# Mutating a nanobody against the gyrase inhibitor ParE

The target is the gyrase inhibitor ParE from Alphaproteobacteria: MRAELTDLAERDIRHILRSTIKLFGPKQVRAYAAVIERGIAMVAEEPERPVSAACDELVPGVRRLNLEHAAKRRGGASHCLYYIRGRLKDGSEGIIVVRVLHERMEPRHRLVRRL

The starting nanobody, numbered sequentially along its chain: EVQLVESGGGVVQPGGSLRLSCAASGFLLFMYSMSWVRQAPGKGPEWVSSIKAFTGTILYADSVKGRFTISRDNSKNTLYLQMNSLRPEDTALYYCAKEVTKDGPFGYSSQGTLVTVSS

Backbone model:
Amino acid sequence: MRAELTDLAERDIRHILRSTIKLFGPKQVRAYAAVIERGIAMVAEEPERPVSAACDELVPGVRRLNLEHAAKRRGGASHCLYYIRGRLKDGSEGIIVVRVLHERMEPRHRLVRRL
Amino acid sequence: EVQLVESGGGVVQPGGSLRLSCAASGFLLFMYSMSWVRQAPGKGPEWVSSIKAFTGTILYADSVKGRFTISRDNSKNTLYLQMNSLRPEDTALYYCAKEVTKDGPFGYSSQGTLVTVSS
């Protein structure tokens, strides 16, 4: 199954990566970008994988994957992908990443506002 | 300053191969969707291939599927196009483009690299 990003999810990722380069430099930002890409591929391949969680109490149909599961090491990431199944731009069914939020952020207001 | 510099073009016979490079400066290549676009003499621009930001999704025009491979090396900030089984109709000026908006026009260099496929 293929994945797409909402405009908000793209902005989330771009903000995360700009902050990462500012704090940790270009090697770390490349590594973290690879973690994000792997996490997106994981949810596209198996949307209901055991390490992801349903978040129906926030928004029906939303699931969450902590990117630590896409990292090479435990604690290697601190952000979560929030995603749904949906219709892609080409008309096919796929995965839409709706937000990418730090694991300590309260997701309710950030998800409900623009879904 | 944002720059995109293409190289690797040349003259090859039908069935030959070339590898194009697009070196980017002034921005991090992996943070944007990137495309290869070509323009044959007397024709308008034709999209060839893209790699999407963050998802890494790769797309090809039907005319090049199975023959061309897009890739990137983030440590060198460089986009590549491996072109195999070249045909005379692949003759064009090739340039890389940075996507300016998600659905907007391409941003690209003014130079490109010429590929000529002829016997």

All structures and binding outcomes here are computed predictions, and none has been measured in an experiment.

## Ala53→Tyr

Binder Ala53 only grazes target Leu5. What happens when its methyl group gives way to a tyrosine ring?

Result: A large predicted loss, so the starting design remains the baseline. The candidate has no reliable placement on the target, which suggests that the original arrangement lacks room for a ring here.

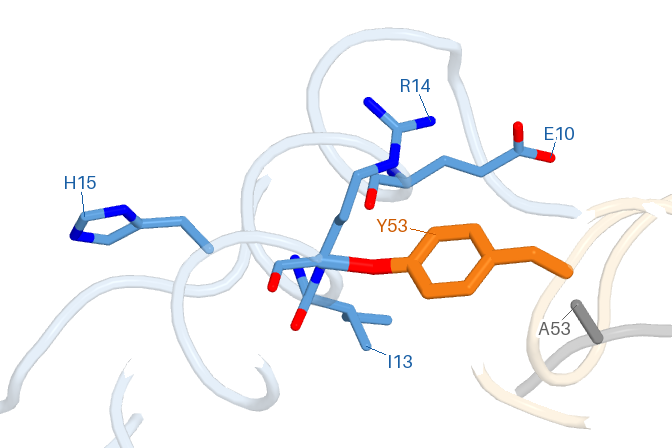
Ala53→Tyr, with the old side chain in gray, the new one in orange, and target Glu10, Ile13, Arg14 and His15 in blue. In every panel, a dashed line is a polar contact in that particular model; the text counts only contacts that most of the models share.

## Met31→Gln and Lys102→Ser

Binder Met31 lies against target Arg14 and Leu17, with a backbone hydrogen bond to Arg14. Binder Lys102 hydrogen-bonds to the target's Leu5 backbone, touches its Glu10, forms a salt bridge with its Asp7 and sits near its Lys89. How do two neutral, polar replacements fare?

Result: The candidate comes out behind in the prediction and is dropped. Gln31 keeps the backbone bond and the contact with target Leu17 but no longer packs against Arg14. Ser102 finds no steady partner, and the binder shifts. This candidate alone cannot show which mutation is responsible.

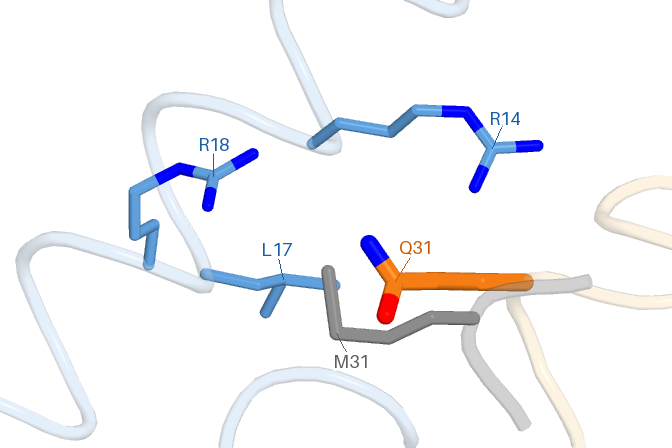
Met31→Gln beside target Arg14, Leu17 and Arg18.

## Phe54→Arg

Binder Phe54 nestles among target Leu5, Glu10, Ile13, Arg14 and Leu17. Can a long, positively charged side chain take its place?

Result: The prediction puts it far behind, with no dependable binding geometry, and Phe54 stays. A charge is probably costly among these hydrophobic side chains and beside target Arg14, even with Glu10 nearby.

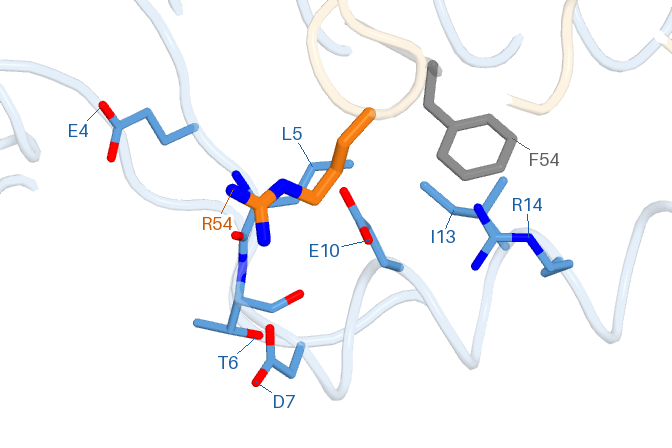
Phe54→Arg laid onto the baseline's pose, with target residues including Leu5, Glu10, Ile13 and Arg14.

## Phe30→Tyr

Binder Phe30 rests on target Val29, Arg30 and Ala33, along a helix. What does adding a hydroxyl to its ring do?

Result: The mutation brings a large predicted loss and is discarded. No trustworthy pose emerges. The hydroxyl adds both length and polarity, either of which may suit this largely nonpolar patch poorly.

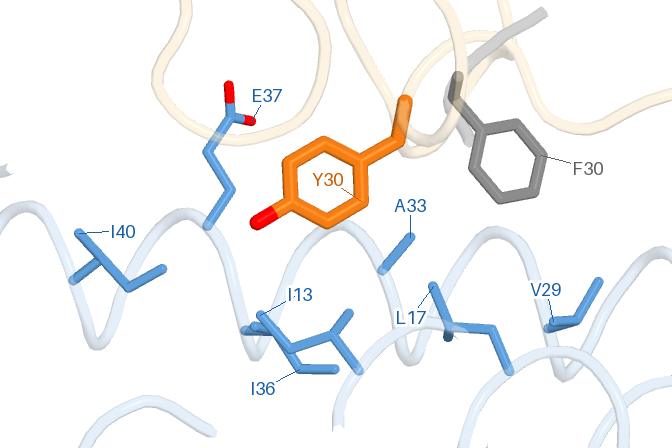
Phe30→Tyr with target residues including Leu17, Val29, Ala33 and Glu37.

## Phe30→Trp

Tryptophan offers a broader aromatic surface. How does it compare with binder Phe30 against target Val29, Arg30 and Ala33?

Result: It comes out far behind in the prediction, and the baseline holds. The binder again has no settled position, plausibly because the double ring is too bulky for the site.

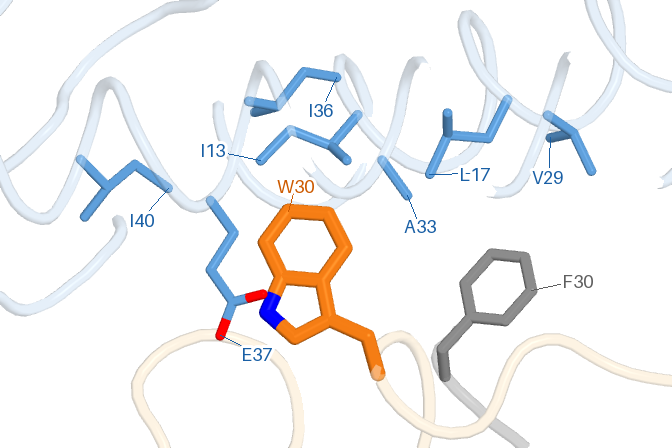
Phe30→Trp with target residues including Leu17, Val29, Ala33 and Ile36.

## Phe54→Ile

The ring of binder Phe54 touches target Leu5 and the helix running from Glu10 to Leu17. Does isoleucine, also hydrophobic, serve as well?

Result: No, the predicted loss is large, and Phe54 is retained. The candidate cannot be placed with confidence. A shorter, branched side chain probably cannot cover the surface that the flat ring spans.

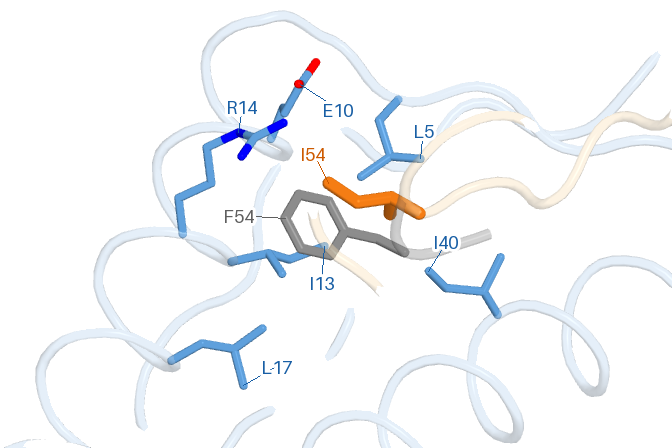
Phe54→Ile among target Leu5, Glu10, Ile13, Arg14, Leu17 and Ile40.

## Phe30→Thr

What if binder Phe30, lying on target Val29, Arg30 and Ala33, becomes a small, polar threonine?

Result: This candidate falls far behind in the prediction and is set aside. There is no reliable complex to inspect, but threonine likely offers too little hydrophobic surface and too little reach.

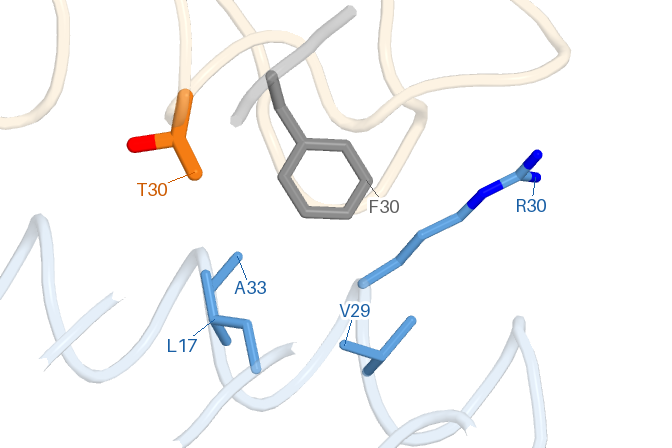
Phe30→Thr near target Leu17, Val29, Arg30 and Ala33.

## Lys102→Ser

Binder Lys102 contacts target Leu5, Asp7 and Glu10, while lying close to the positive charge of target Lys89. How does serine fare as the only mutation?

Result: A predicted gain, and this becomes the baseline. Ser102 only brushes target Asp7. Salt bridges also disappear between binder Arg72 and target Glu37, and between binder Asp103 and target Lys89, so added contacts do not explain the gain. A short, neutral side chain may avoid charge repulsion and the cost of ordering a flexible lysine. The earlier paired loss now points to Met31→Gln.

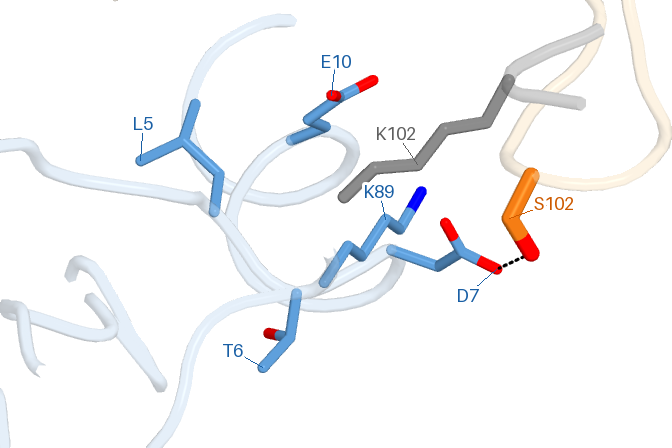
Lys102→Ser with target Leu5, Thr6, Asp7, Glu10 and Lys89.

## Thr101→Ile

Binder Thr101 has no lasting contact with the target in this baseline. What comes of a larger, nonpolar side chain?

Result: Isoleucine comes out behind in the prediction and is not kept. It skims target Asp7 and Arg11, while binder Thr55 picks up target Ala3. Its charged neighbours probably offer little reward for a hydrophobic group.

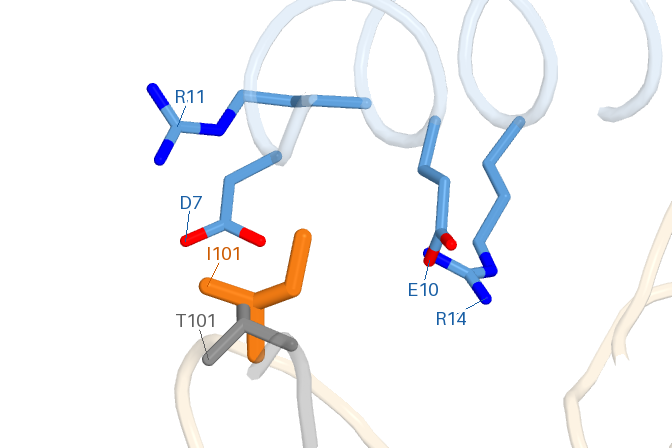
Thr101→Ile near target Asp7, Glu10, Arg11 and Arg14.

## Tyr32→Ile

Binder Tyr32 leans on target Arg14 and hydrogen-bonds to target Arg18. How does isoleucine do in its place?

Result: The predicted loss is large, so Tyr32 stays. Ile32 makes no steady contact and the binder shifts, parting its Phe54 from target Leu17 and its Thr55 from target Leu5. Tyrosine seems to suit the arginines by offering a flat face to one and a hydroxyl to the other.

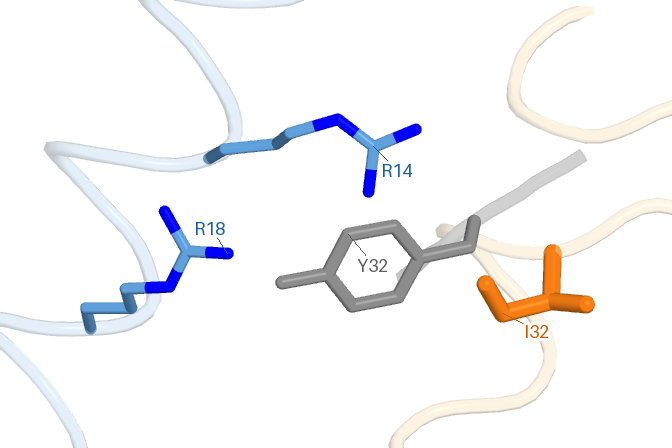
Tyr32→Ile beside target Arg14 and Arg18.

## Ala53→Phe

Binder Ala53 still makes only glancing contact with target Leu5. What does a ring without a hydroxyl do here?

Result: It lands far behind in the prediction, leaving the baseline unchanged. Phe53 reaches target Glu10, Ile13 and Arg14, but the pose moves, and binder Met31, Tyr32 and Phe54 all lose their packing against Arg14. As with tyrosine, bulk here appears to displace well-seated neighbours.

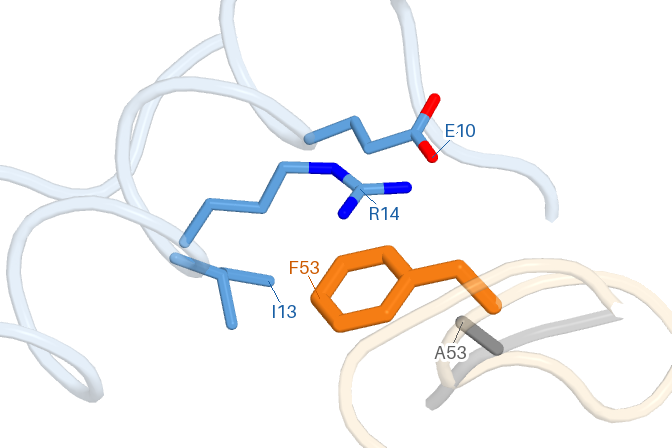
Ala53→Phe with target Glu10, Ile13 and Arg14.

## Leu28→Tyr and Gly104→Asp

Binder Leu28 lightly touches target Ile21 and Val29, and binder Gly104 has no steady target partner. What follows from adding a ring at one and a negative charge at the other?

Result: The pair comes out ahead in the prediction and forms the new baseline. Tyr28 lies against target Ile21 and Pro26, Asp104 just reaches target Arg18, and binder Met31 gains contact with that arginine too. Fuller hydrophobic coverage and a complementary charge could both help, but their contributions cannot be separated.

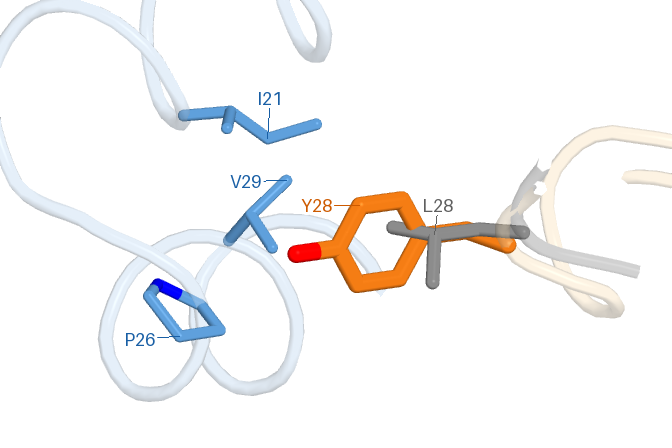
Leu28→Tyr beside target Ile21, Pro26 and Val29.

## Ser102→Lys

Binder Ser102 now hydrogen-bonds to target Asp7. How does the original lysine fare in this changed setting?

Result: Restoring it gives a predicted loss, so serine remains. Lys102 holds no steady contact. Binder Asp103 stops packing against target Arg14, although binder Glu99 gains a salt bridge to it. A short hydrogen-bonding side chain seems to fit better than a long, charged one.

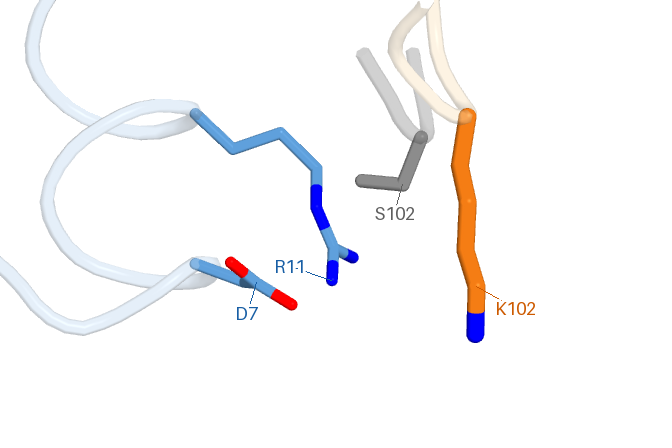
Ser102→Lys near target Asp7 and Arg11.

## Phe30→Leu

In this baseline, binder Phe30 touches target Leu17, Val29, Arg30 and Ala33. What happens when leucine replaces the ring?

Result: The mutation yields a predicted gain and joins the baseline. Leu30 keeps target Val29, Arg30 and Ala33 while giving up Leu17. Taken with the tyrosine, tryptophan and threonine candidates, this suggests that the site prefers a fully nonpolar side chain of moderate size.

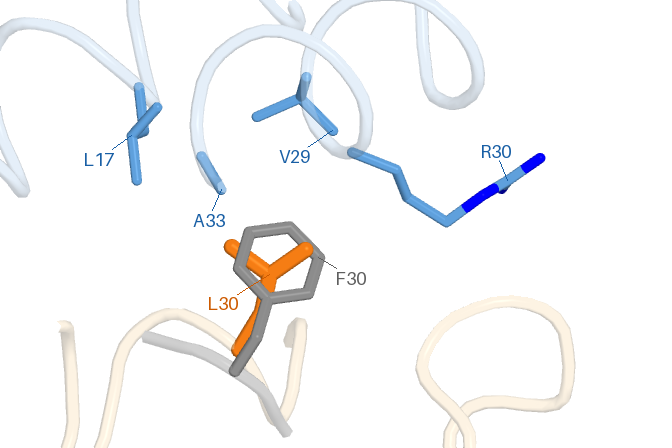
Phe30→Leu with target Leu17, Val29, Arg30 and Ala33.

## Tyr28→Asn

Binder Tyr28 covers target Ile21, Pro26 and Val29. How does a smaller, polar asparagine compare?

Result: It comes out far behind in the prediction, and Tyr28 is kept. Asn28 has no lasting contact, and binder Met31 loses target Ile21 as well. This hydrophobic patch probably needs a broad side chain to cover it.

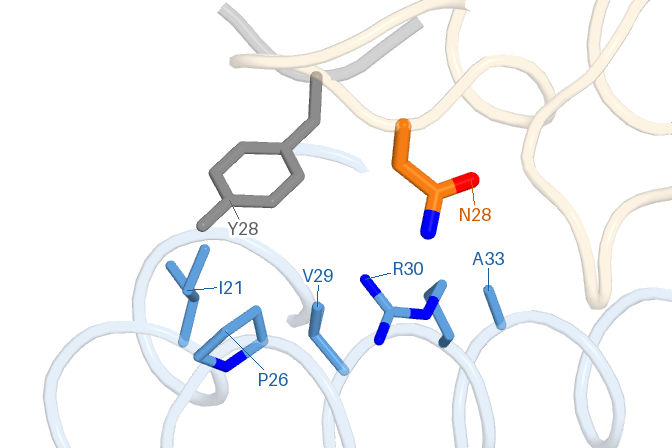
Tyr28→Asn near target Ile21, Pro26, Val29, Arg30 and Ala33.

## Phe54→Leu

Binder Phe54 still meets target Leu5, Glu10, Ile13, Arg14 and Leu17. What does exchanging phenylalanine for leucine do at this position?

Result: A large predicted loss leaves the baseline as it is. Leu54 holds target Leu5 and Ile13 but loses Glu10, Arg14 and Leu17. With isoleucine and arginine also far behind, the ring's size and flat shape appear to matter beyond hydrophobicity alone.

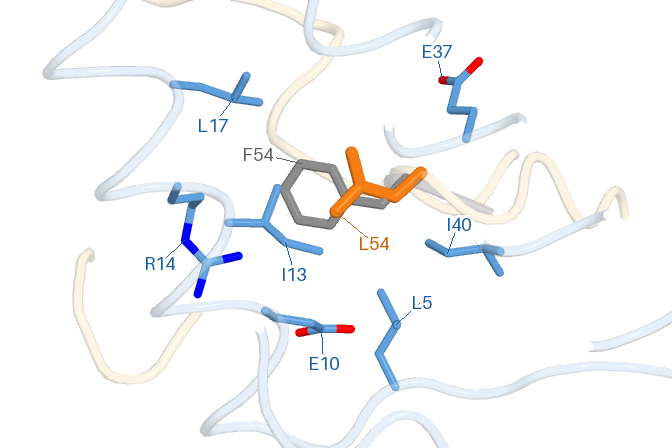
Phe54→Leu among target residues including Leu5, Glu10, Ile13, Arg14 and Leu17.

## Thr57→Glu

Binder Thr57 makes no consistent contact with the target. Does a longer, negatively charged side chain change the picture?

Result: The candidate is about level in the prediction and is not carried forward. Glu57 forms a salt bridge with target Arg2, but the attraction may only repay the cost of drawing both charges away from water.

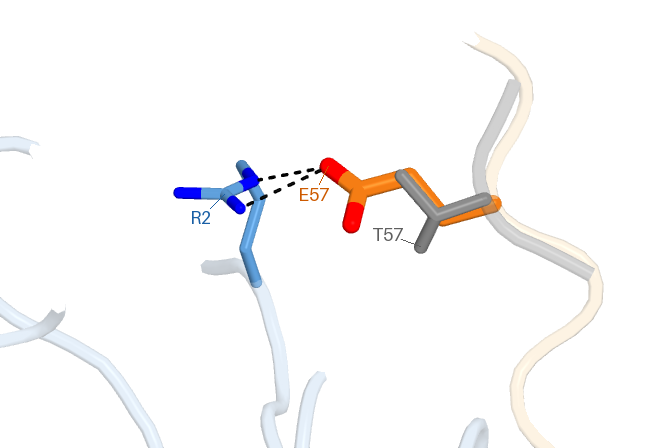
Thr57→Glu beside target Arg2.

## Leu30→Trp and Ser102→Glu

Binder Leu30 sits on target Val29, Arg30 and Ala33, and binder Ser102 hydrogen-bonds to target Asp7. How do a double ring and an acidic side chain fare together?

Result: The pair suffers a large predicted loss and is dropped. Trp30 touches target Leu17 and Ala33 but leaves Val29 and Arg30, while Glu102 trades the hydrogen bond for a salt bridge with target Arg11. Binder Tyr28 and Met31 also lose contacts. Crowding by tryptophan would agree with its earlier loss, though the glutamate's share is unknown.

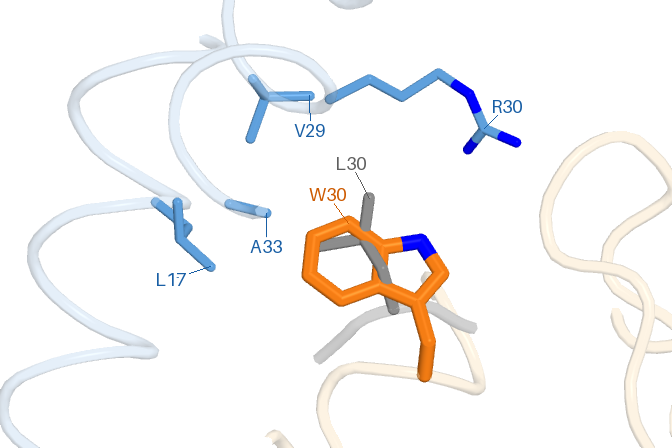
Leu30→Trp with target Leu17, Val29, Arg30 and Ala33.

## Leu28→Tyr, Phe30→Leu, Lys102→Ser and Gly104→Asp together

The best design carries these four mutations and comes out far ahead of the start in the prediction, with a confidently modelled interface.

Its sequence: EVQLVESGGGVVQPGGSLRLSCAASGFYLLMYSMSWVRQAPGKGPEWVSSIKAFTGTILYADSVKGRFTISRDNSKNTLYLQMNSLRPEDTALYYCAKEVTSDDPFGYSSQGTLVTVSS

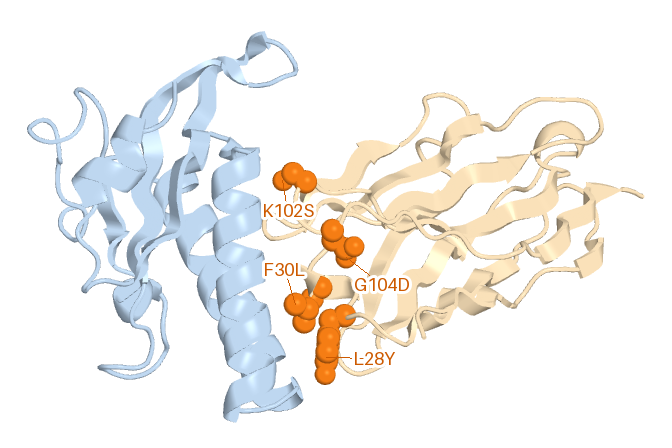
The whole complex, with the target in pale blue, the binder in pale orange and the side chains that differ from the start as orange spheres.

## What ParE wants from a binder

The predictions favor hydrophobic side chains sized to each patch of the target. Binder position 54 wants phenylalanine, spanning target Leu5 and the helix from Glu10 to Leu17. Binder position 30 does best with leucine against target Val29, Arg30 and Ala33, and position 28 with tyrosine over target Ile21, Pro26 and Val29. Binder Met31 and Tyr32 are worth keeping for their contacts around target Arg14 and Arg18.

On the charged part of the surface, the predictions favor a small, polar serine at binder position 102, next to target Asp7. Binder Asp103 forms salt bridges with target Arg14 and Arg18 in the best design. Binder Asp104 may complement the same positive patch, but it is never tested alone.

The predictions disfavor rings at binder position 53, bulkier or polar residues at 30, glutamine at 31, isoleucine at 101, lysine at 102, and loss of the rings at 28, 32 or 54. A new contact or salt bridge does not by itself bring a predicted gain, especially when neighbouring residues lose their packing.